Student: The target is an AbrB/MazE/SpoVT family DNA-binding domain-containing protein from Bacillaceae, with this sequence: MTVYKRRIYNNGQIAVPKKLQKQLNFNAGDLLFIYILDKSIIIKANHDNKDLNQCYLSGNRISIPKEIRNILGITSDTPLIMGITDDKNGIFIKIEI

The starting minibinder has this sequence: QEFTPEAADRFVRALEYSTPDRGEPDKAEIALAFKKQFPGATAEQFLEVYRRVVRRVEERRRQ

Structure prediction before any mutation:
């Protein structure tokens, strides 16, 4: 399993590797569900709960909502890792311990 | 999906929720997302939604 080391930019965006976008079939302009699960940020194209918040893939970046950043204590100084979820249907982002 | 008041509200919230802390909302990117979600919607419906997104982003940034 490949993980990517990342930091969030000052404006709240995080870069998503093209390889991950292709593996998950995420395309620019897609709305993706975003939520916290077990101290990880989860991003998926599909979810049974349609009332979950969504984020938007802008070019190669996703803006992590400020609410989520505040809950998890993430700033531009926080080392993060990103990878594919175990079910292969989404991205996880979590603090590198 | 169909352009309904409920679906439009969710779209506006999603775009506001996912806008960067700085920078203007990109009208062309928002139009792309809008057309993907509401392929049968009119340009006038897009402009109404776009103005709502811009207004909510501006209000959020003032707080």
């Amino acid at each position: 399993m490949t993980v990517y080391k990342r930091r969030i930019y000052n404006n709240g965006q995080i870069a998503v590797p093209k390889k991950l976008q292709k593996q998950l079939n995420f395309n620019a302009g897609d709305l993706l569900f975003i939520y916290i699960l077990d101290k990880s940020i989860i991003i998926k194209a599909n979810h049974d709960n349609k009332d979950l918040n969504q984020c938007y893939l802008s070019g190669n970046r996703i803006s992590i909502p400020k609410e989520i950043r505040n809950i998890l204590g993430i700033t531009s100084d926080t080392p993060l890792i990103m990878g594919i979820t175990d079910d292969k249907n989404g991205i996880f982002i979590k603090i590198e311990i | 999906q169909e352009f309904t008041p409920e679906a439009a509200d969710r779209f506006v919230r999603a775009l506001e929720y996912s806008t960067p802390d700085r920078g203007e909302p990109d009208k062309a990117e928002i139009a792309l997302a809008f057309k993907k979600q509401f392929p049968g919607a009119t340009a006038e419906q897009f402009l109404e939604v776009y103005r709502r997104v811009v207004r909510r982003v501006e209000e959020r940034r003032r707080q």

Where do they meet?

Tutor: The binder's first helix lies against target residues L31, N53 through Y56, and P65. The following loop reaches the target's N11, Q13 and R69, and the second helix covers its A28 through L31 and S58. All structures and outcomes here come from computation, not measurement. Each mutant is compared with the incumbent, the best design so far.

Student: What does A33V do in the second helix?

Tutor: A33 rests on the target's G29. With valine, predicted affinity is higher, and this mutant becomes the incumbent. V33 also reaches target L31 and Y56, so its extra methyl groups probably fill a nonpolar gap.

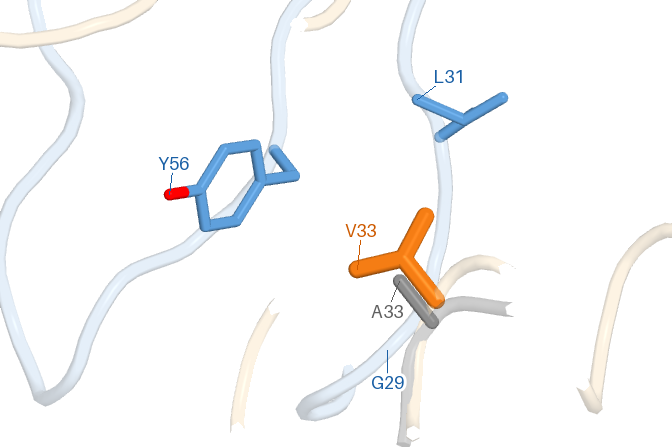
A33V is shown with the old side chain gray, the new one orange, and target G29, L31 and Y56 blue. In every panel, a dashed line is a polar contact in that particular model; only those that persist from model to model count as bonds in the text.

Student: And Q37R, a turn further along?

Tutor: Q37 lies against target L31. The prediction is essentially unchanged, so glutamine stays. Arginine only grazes target L31 and Q54, apparently finding no partner for its charge.

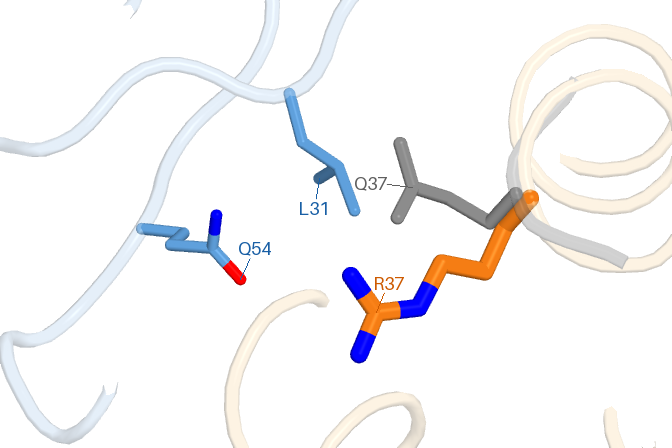
Q37R is shown with target L31 and Q54.

Student: What about F11L in the first helix?

Tutor: F11 also contacts target L31. The mutant comes out ahead in the prediction and is carried forward. Leucine has the same partner, so the contacts alone do not explain the gain.

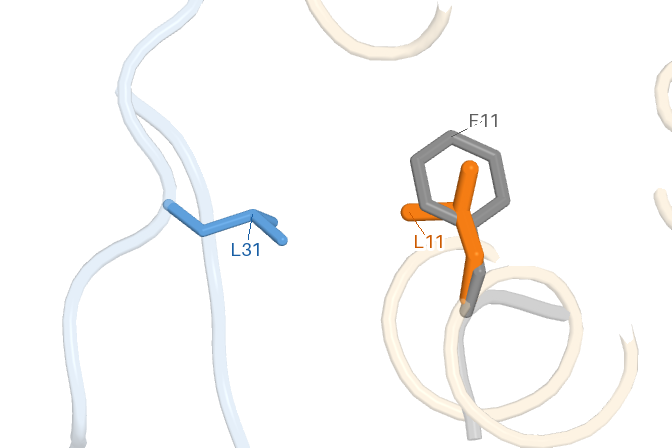
F11L appears beside target L31.

Student: How does L32M fare?

Tutor: L32, in the second helix, covers target A28 and G29. Predicted affinity is about the same, and leucine stays. Methionine covers the same pair, suggesting either nonpolar chain serves.

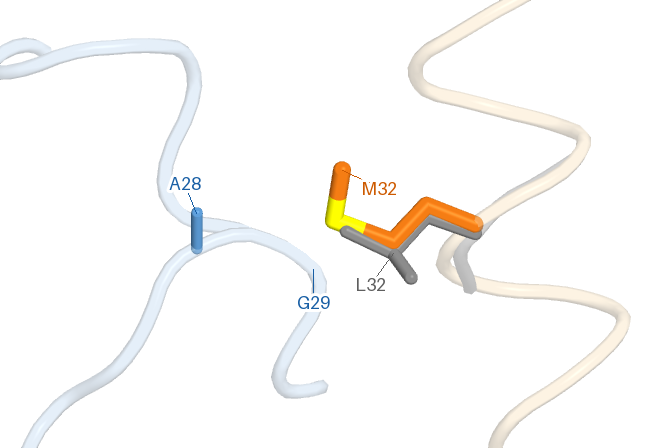
L32M appears with target A28 and G29.

Student: What happens with R22E, a charge reversal in the loop?

Tutor: R22 lies against target N10 and N11 and hydrogen bonds to the N10 backbone. The mutant is roughly level in silico and is not kept. Glutamate merely brushes N11, so arginine's contacts seem to bring little net benefit.

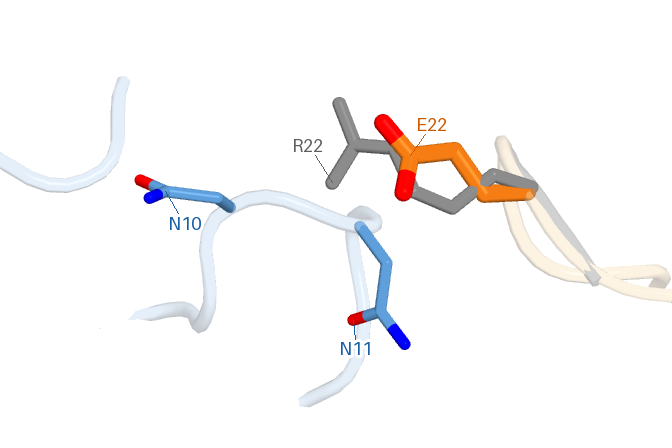
R22E is drawn with target N10 and N11.

Student: And R22D?

Tutor: This replaces the same arginine against target N10 and N11. The mutant is expected to be a stronger binder and becomes the incumbent. D22 touches and hydrogen bonds to N11. Binder E29 trades a hydrogen bond to target G59 for one to Y56, and binder S18 leaves target C55. A shorter side chain may let the loop settle better.

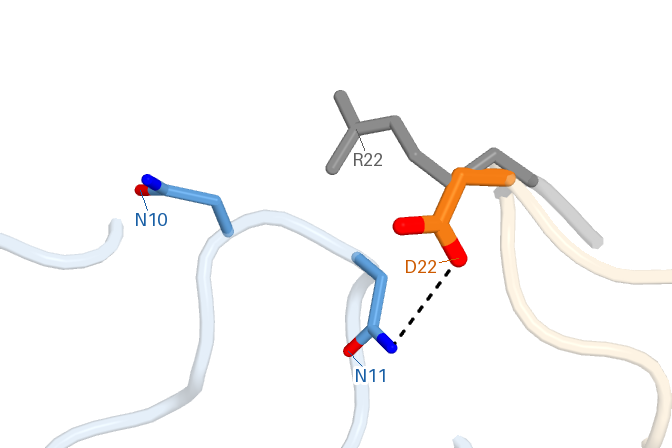
R22D is drawn with target N10 and N11.

Student: What does A14V do?

Tutor: A14, in the first helix, sits against target Q54. The prediction hardly moves, so alanine stays. Valine keeps that contact. Binder R10 gains hydrogen bonds to the target backbone while binder L11 loses target L31, among other shifts that may cancel out.

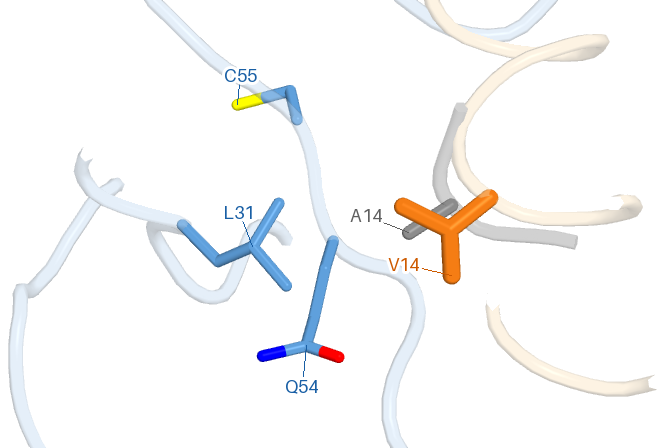
A14V is shown with target L31, Q54 and C55.

Student: How about Y17N, on the same helix?

Tutor: In the incumbent, Y17 leans on target N53. The mutant outperforms it in silico and takes its place. N17 hydrogen bonds to target N53 and the Q54 backbone and touches P65, while binder R10 gains contact with target K50 and a salt bridge to D51. A compact amide probably suits this polar strand better than a ring.

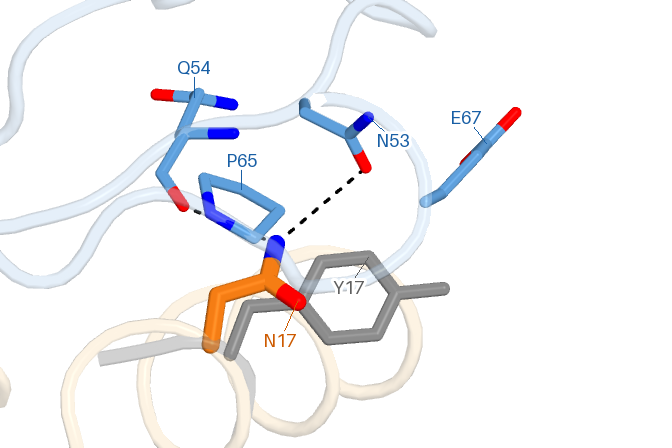
Y17N appears among target N53, Q54, P65 and E67.

Student: Back in the loop, what about D22Y?

Tutor: D22 hydrogen bonds to target N11. This edit is expected to hurt and is dropped. Tyrosine touches N11 without that bond, and binder R10 loses its salt bridge. The ring may be too bulky for this loop.

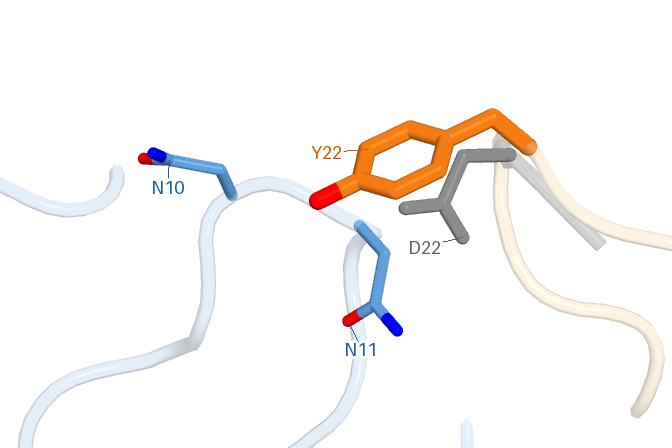
D22Y is shown with target N10 and N11.

Student: What does E29D change?

Tutor: From the second helix, E29 touches and hydrogen bonds to target Y56 and S58. Predicted affinity is lower, so glutamate stays. Aspartate still touches Y56 but bonds only to S58, and binder R10 and N17 lose bonds too. The charge is unchanged, so reach is the likely issue.

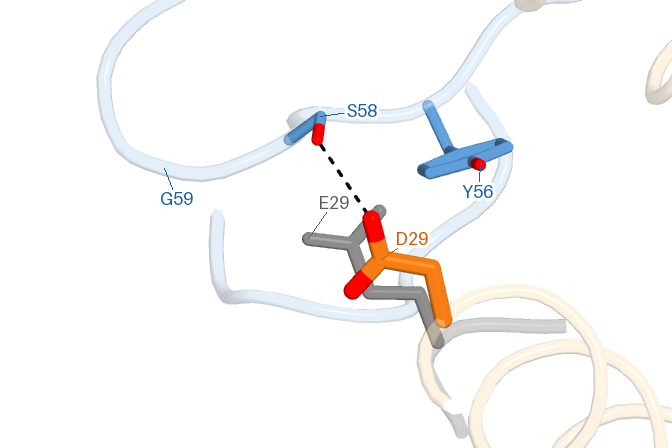
E29D appears with target Y56, S58 and G59.

Student: And L15K in the first helix?

Tutor: L15 rests against target Y56. The mutant comes out far behind in the prediction. Lysine touches and even hydrogen bonds to Y56, but binder N17 and D22 lose their bonds to target N53 and N11. Partly burying a charge probably costs more than the new bond returns.

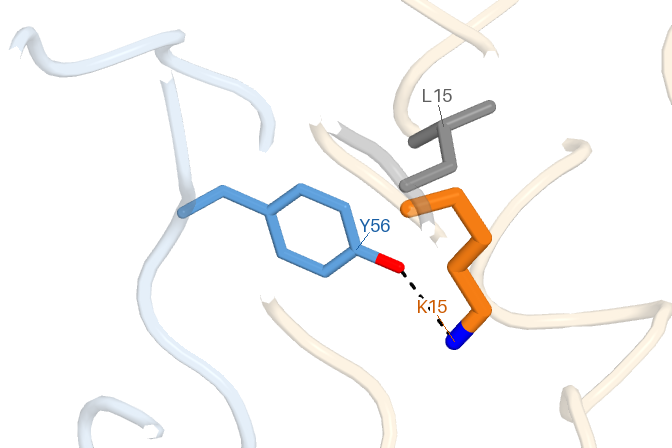
L15K is drawn beside target Y56.

Student: What does L32M do on the present incumbent?

Tutor: L32 still covers target A28 and G29. Again the prediction is about even, and leucine stays. Methionine makes the same contacts, so the intervening edits seem not to have altered this spot's tolerance.

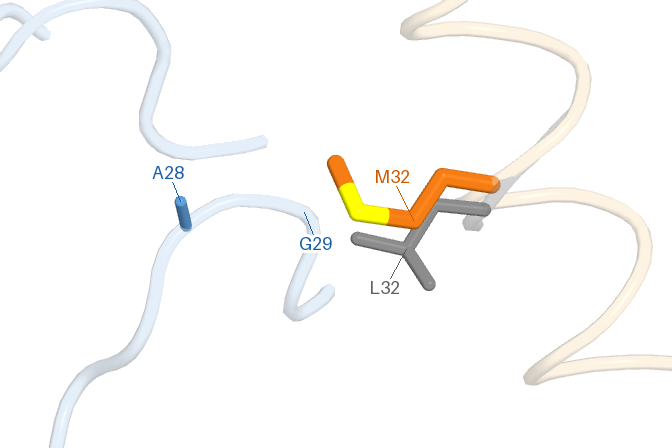
L32M is shown with target A28 and G29.

Student: How does D22G fare?

Tutor: It removes the side chain that bonds to target N11. Predicted affinity is little changed, and aspartate stays. Glycine makes no lasting target contact, so that bond looks dispensable. With arginine, glutamate and tyrosine all behind aspartate, small size or loop shape may matter more.

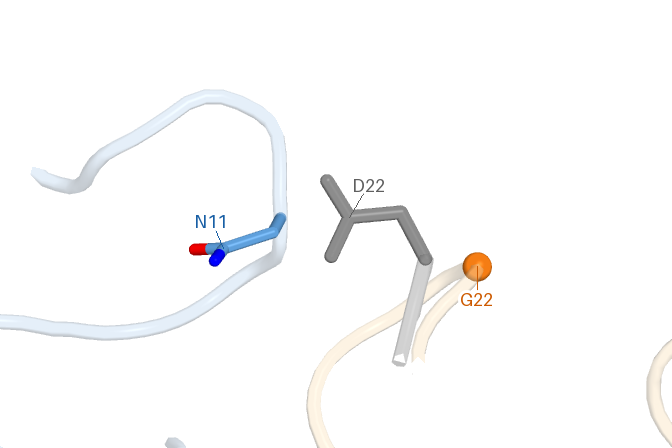
D22G appears beside target N11.

Student: What about S18R, at the end of the first helix?

Tutor: S18 nestles against target Y56 and hydrogen bonds to its backbone, while its own backbone bonds to target S63. The mutant is expected to be a much weaker binder. Arginine bonds to the backbone of target Y56, S58 and R61, but binder R10, N17 and P20 lose interactions with target D51, Q54 and Q13, respectively. The long chain probably shifts its neighbors out of place.

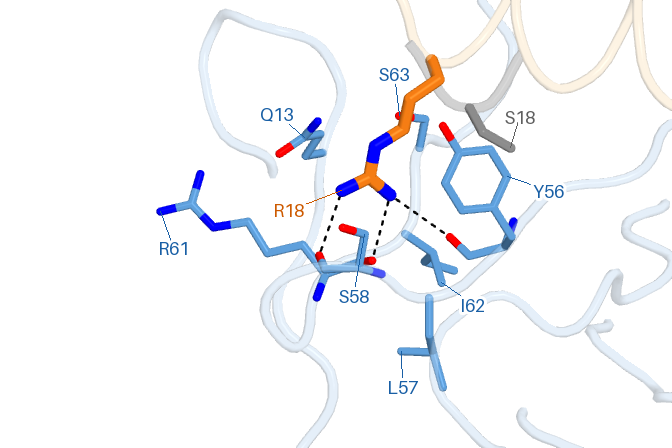
S18R is shown with nearby target residues, including Y56, S58, R61 and S63.

Student: And A14F?

Tutor: A14 contacts target Q54. The edit is neutral in the prediction and is not kept. Phenylalanine adds target N53, but binder R10 loses target K50 and D51, and binder L11 loses target L31. As with valine, gains and losses seem to balance.

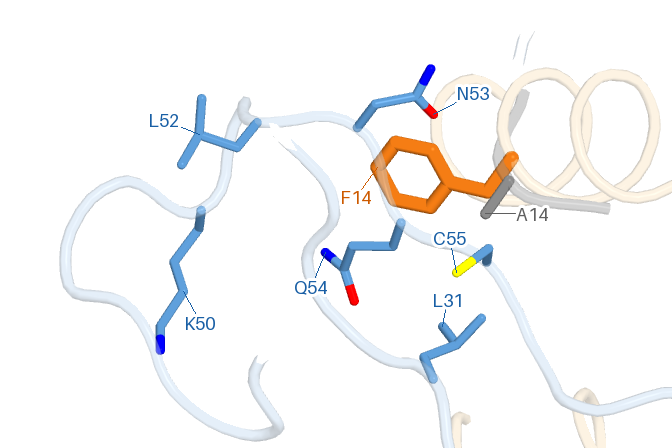
A14F appears with target residues including L31, K50, N53 and Q54.

Student: What does V33Y do?

Tutor: V33 touches target G29, L31 and Y56. The mutant underperforms in silico, so valine stays. Tyrosine keeps those partners, adds target D30 and hydrogen bonds to the backbone of G29 and L57. However, binder E29 and L32 lose packing against target S58 and A28, suggesting the ring overfills the space.

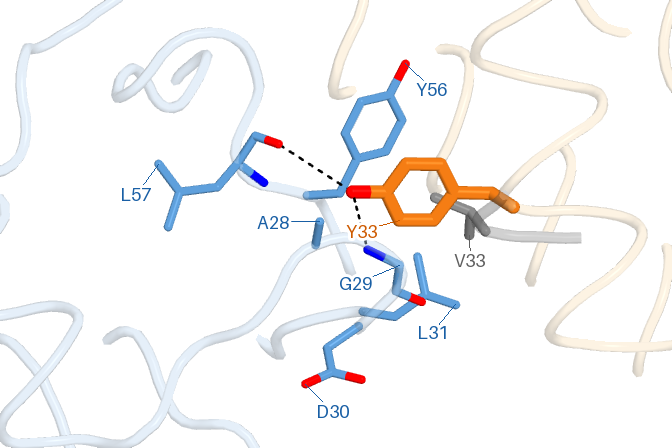
V33Y is drawn with target A28 through L31, Y56 and L57.

Student: How about D21Y in the loop?

Tutor: D21 lies against target N11, pairs with it backbone to backbone, and forms a salt bridge with target R69. Predicted affinity is lower with tyrosine. It scarcely reaches N11, and binder R10 and N17 also lose bonds. Losing the charge pair and backbone pairing probably loosens the loop.

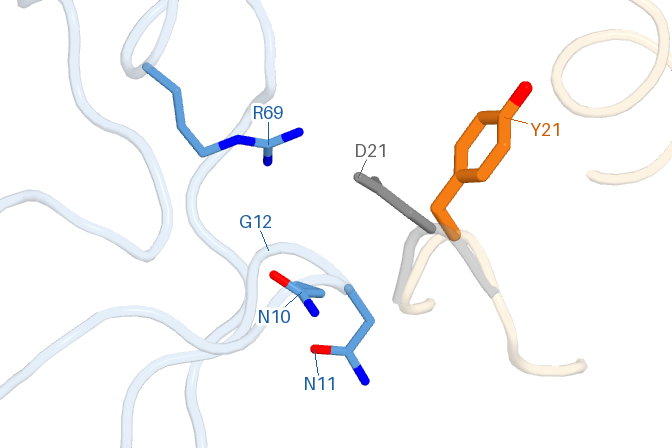
D21Y is shown with target N10, N11, G12 and R69.

Student: What happens with S18W?

Tutor: S18 hydrogen bonds to target Y56 and S63. This edit is expected to hurt badly. No reliable binding arrangement emerges, leaving no new contacts to interpret. Together with the arginine result, this suggests there is little room here.

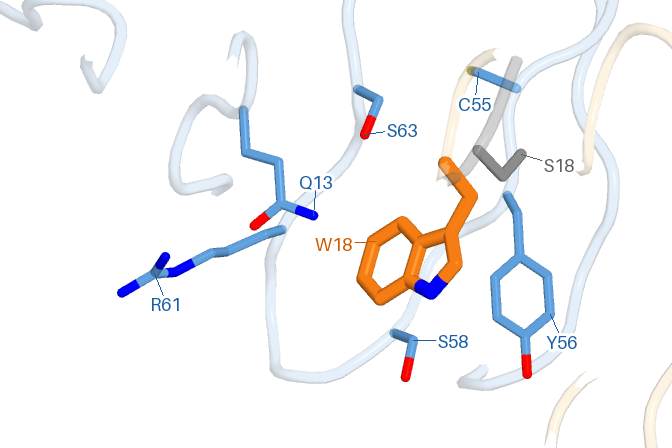
S18W appears with target residues including C55, Y56 and S63.

Student: And T19V?

Tutor: T19, in the loop, only skims target S63. The prediction is about level, and threonine stays. Valine skims S63 too, and although binder R10 loses its salt bridge, the threonine hydroxyl seems to matter little.

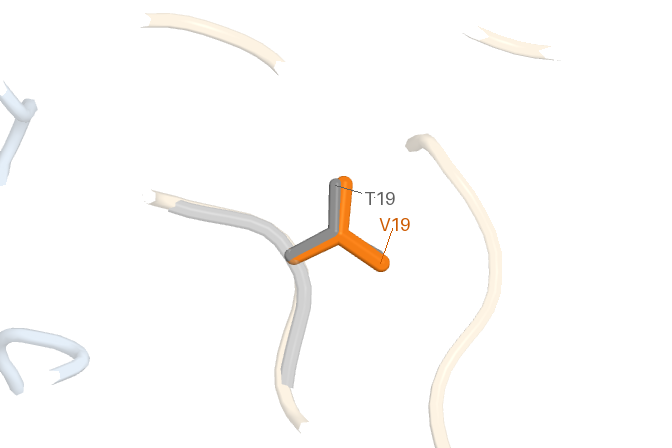
T19V is shown with no target residue near enough to draw.

Student: Which design is best overall?

Tutor: The one carrying F11L+Y17N+R22D+A33V, whose predicted affinity is far higher than the start's and whose interface is confidently modelled. Its sequence is: QEFTPEAADRLVRALENSTPDDGEPDKAEIALVFKKQFPGATAEQFLEVYRRVVRRVEERRRQ

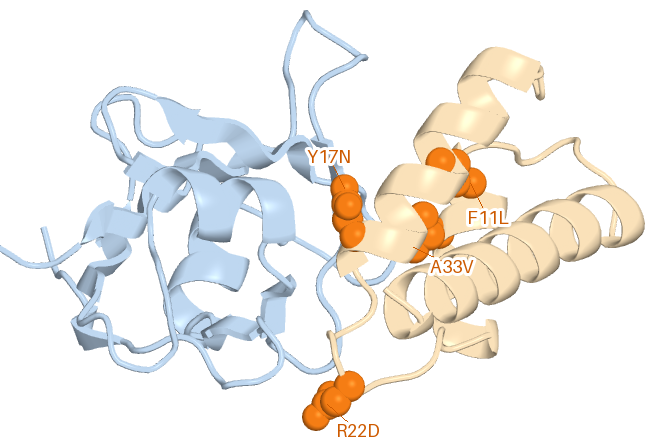
The final complex has the target pale blue, the binder pale orange, and side chains that differ from the start as orange spheres.

Student: So what does this target want from a binder?

Tutor: The predictions favor a close fit around target Y56 and L31. On the binder, that means nonpolar leucines at 11 and 15, a small serine at 18, a mid-sized valine at 33, and glutamate at 29, long enough to bond to both target Y56 and S58. On the polar side, they favor asparagine at 17 for target N53 and Q54, aspartate at 21 for target N11 and R69, and a small residue at 22.

Binder positions 14, 19, 32 and 37 tolerate the substitutions tried without predicted gain. The predictions most disfavor lysine at 15 and bulk at 18, followed by tyrosine at 21, 22 or 33 and a shortened acid at 29. Extra contacts are not expected to help when they come at a neighbor's expense.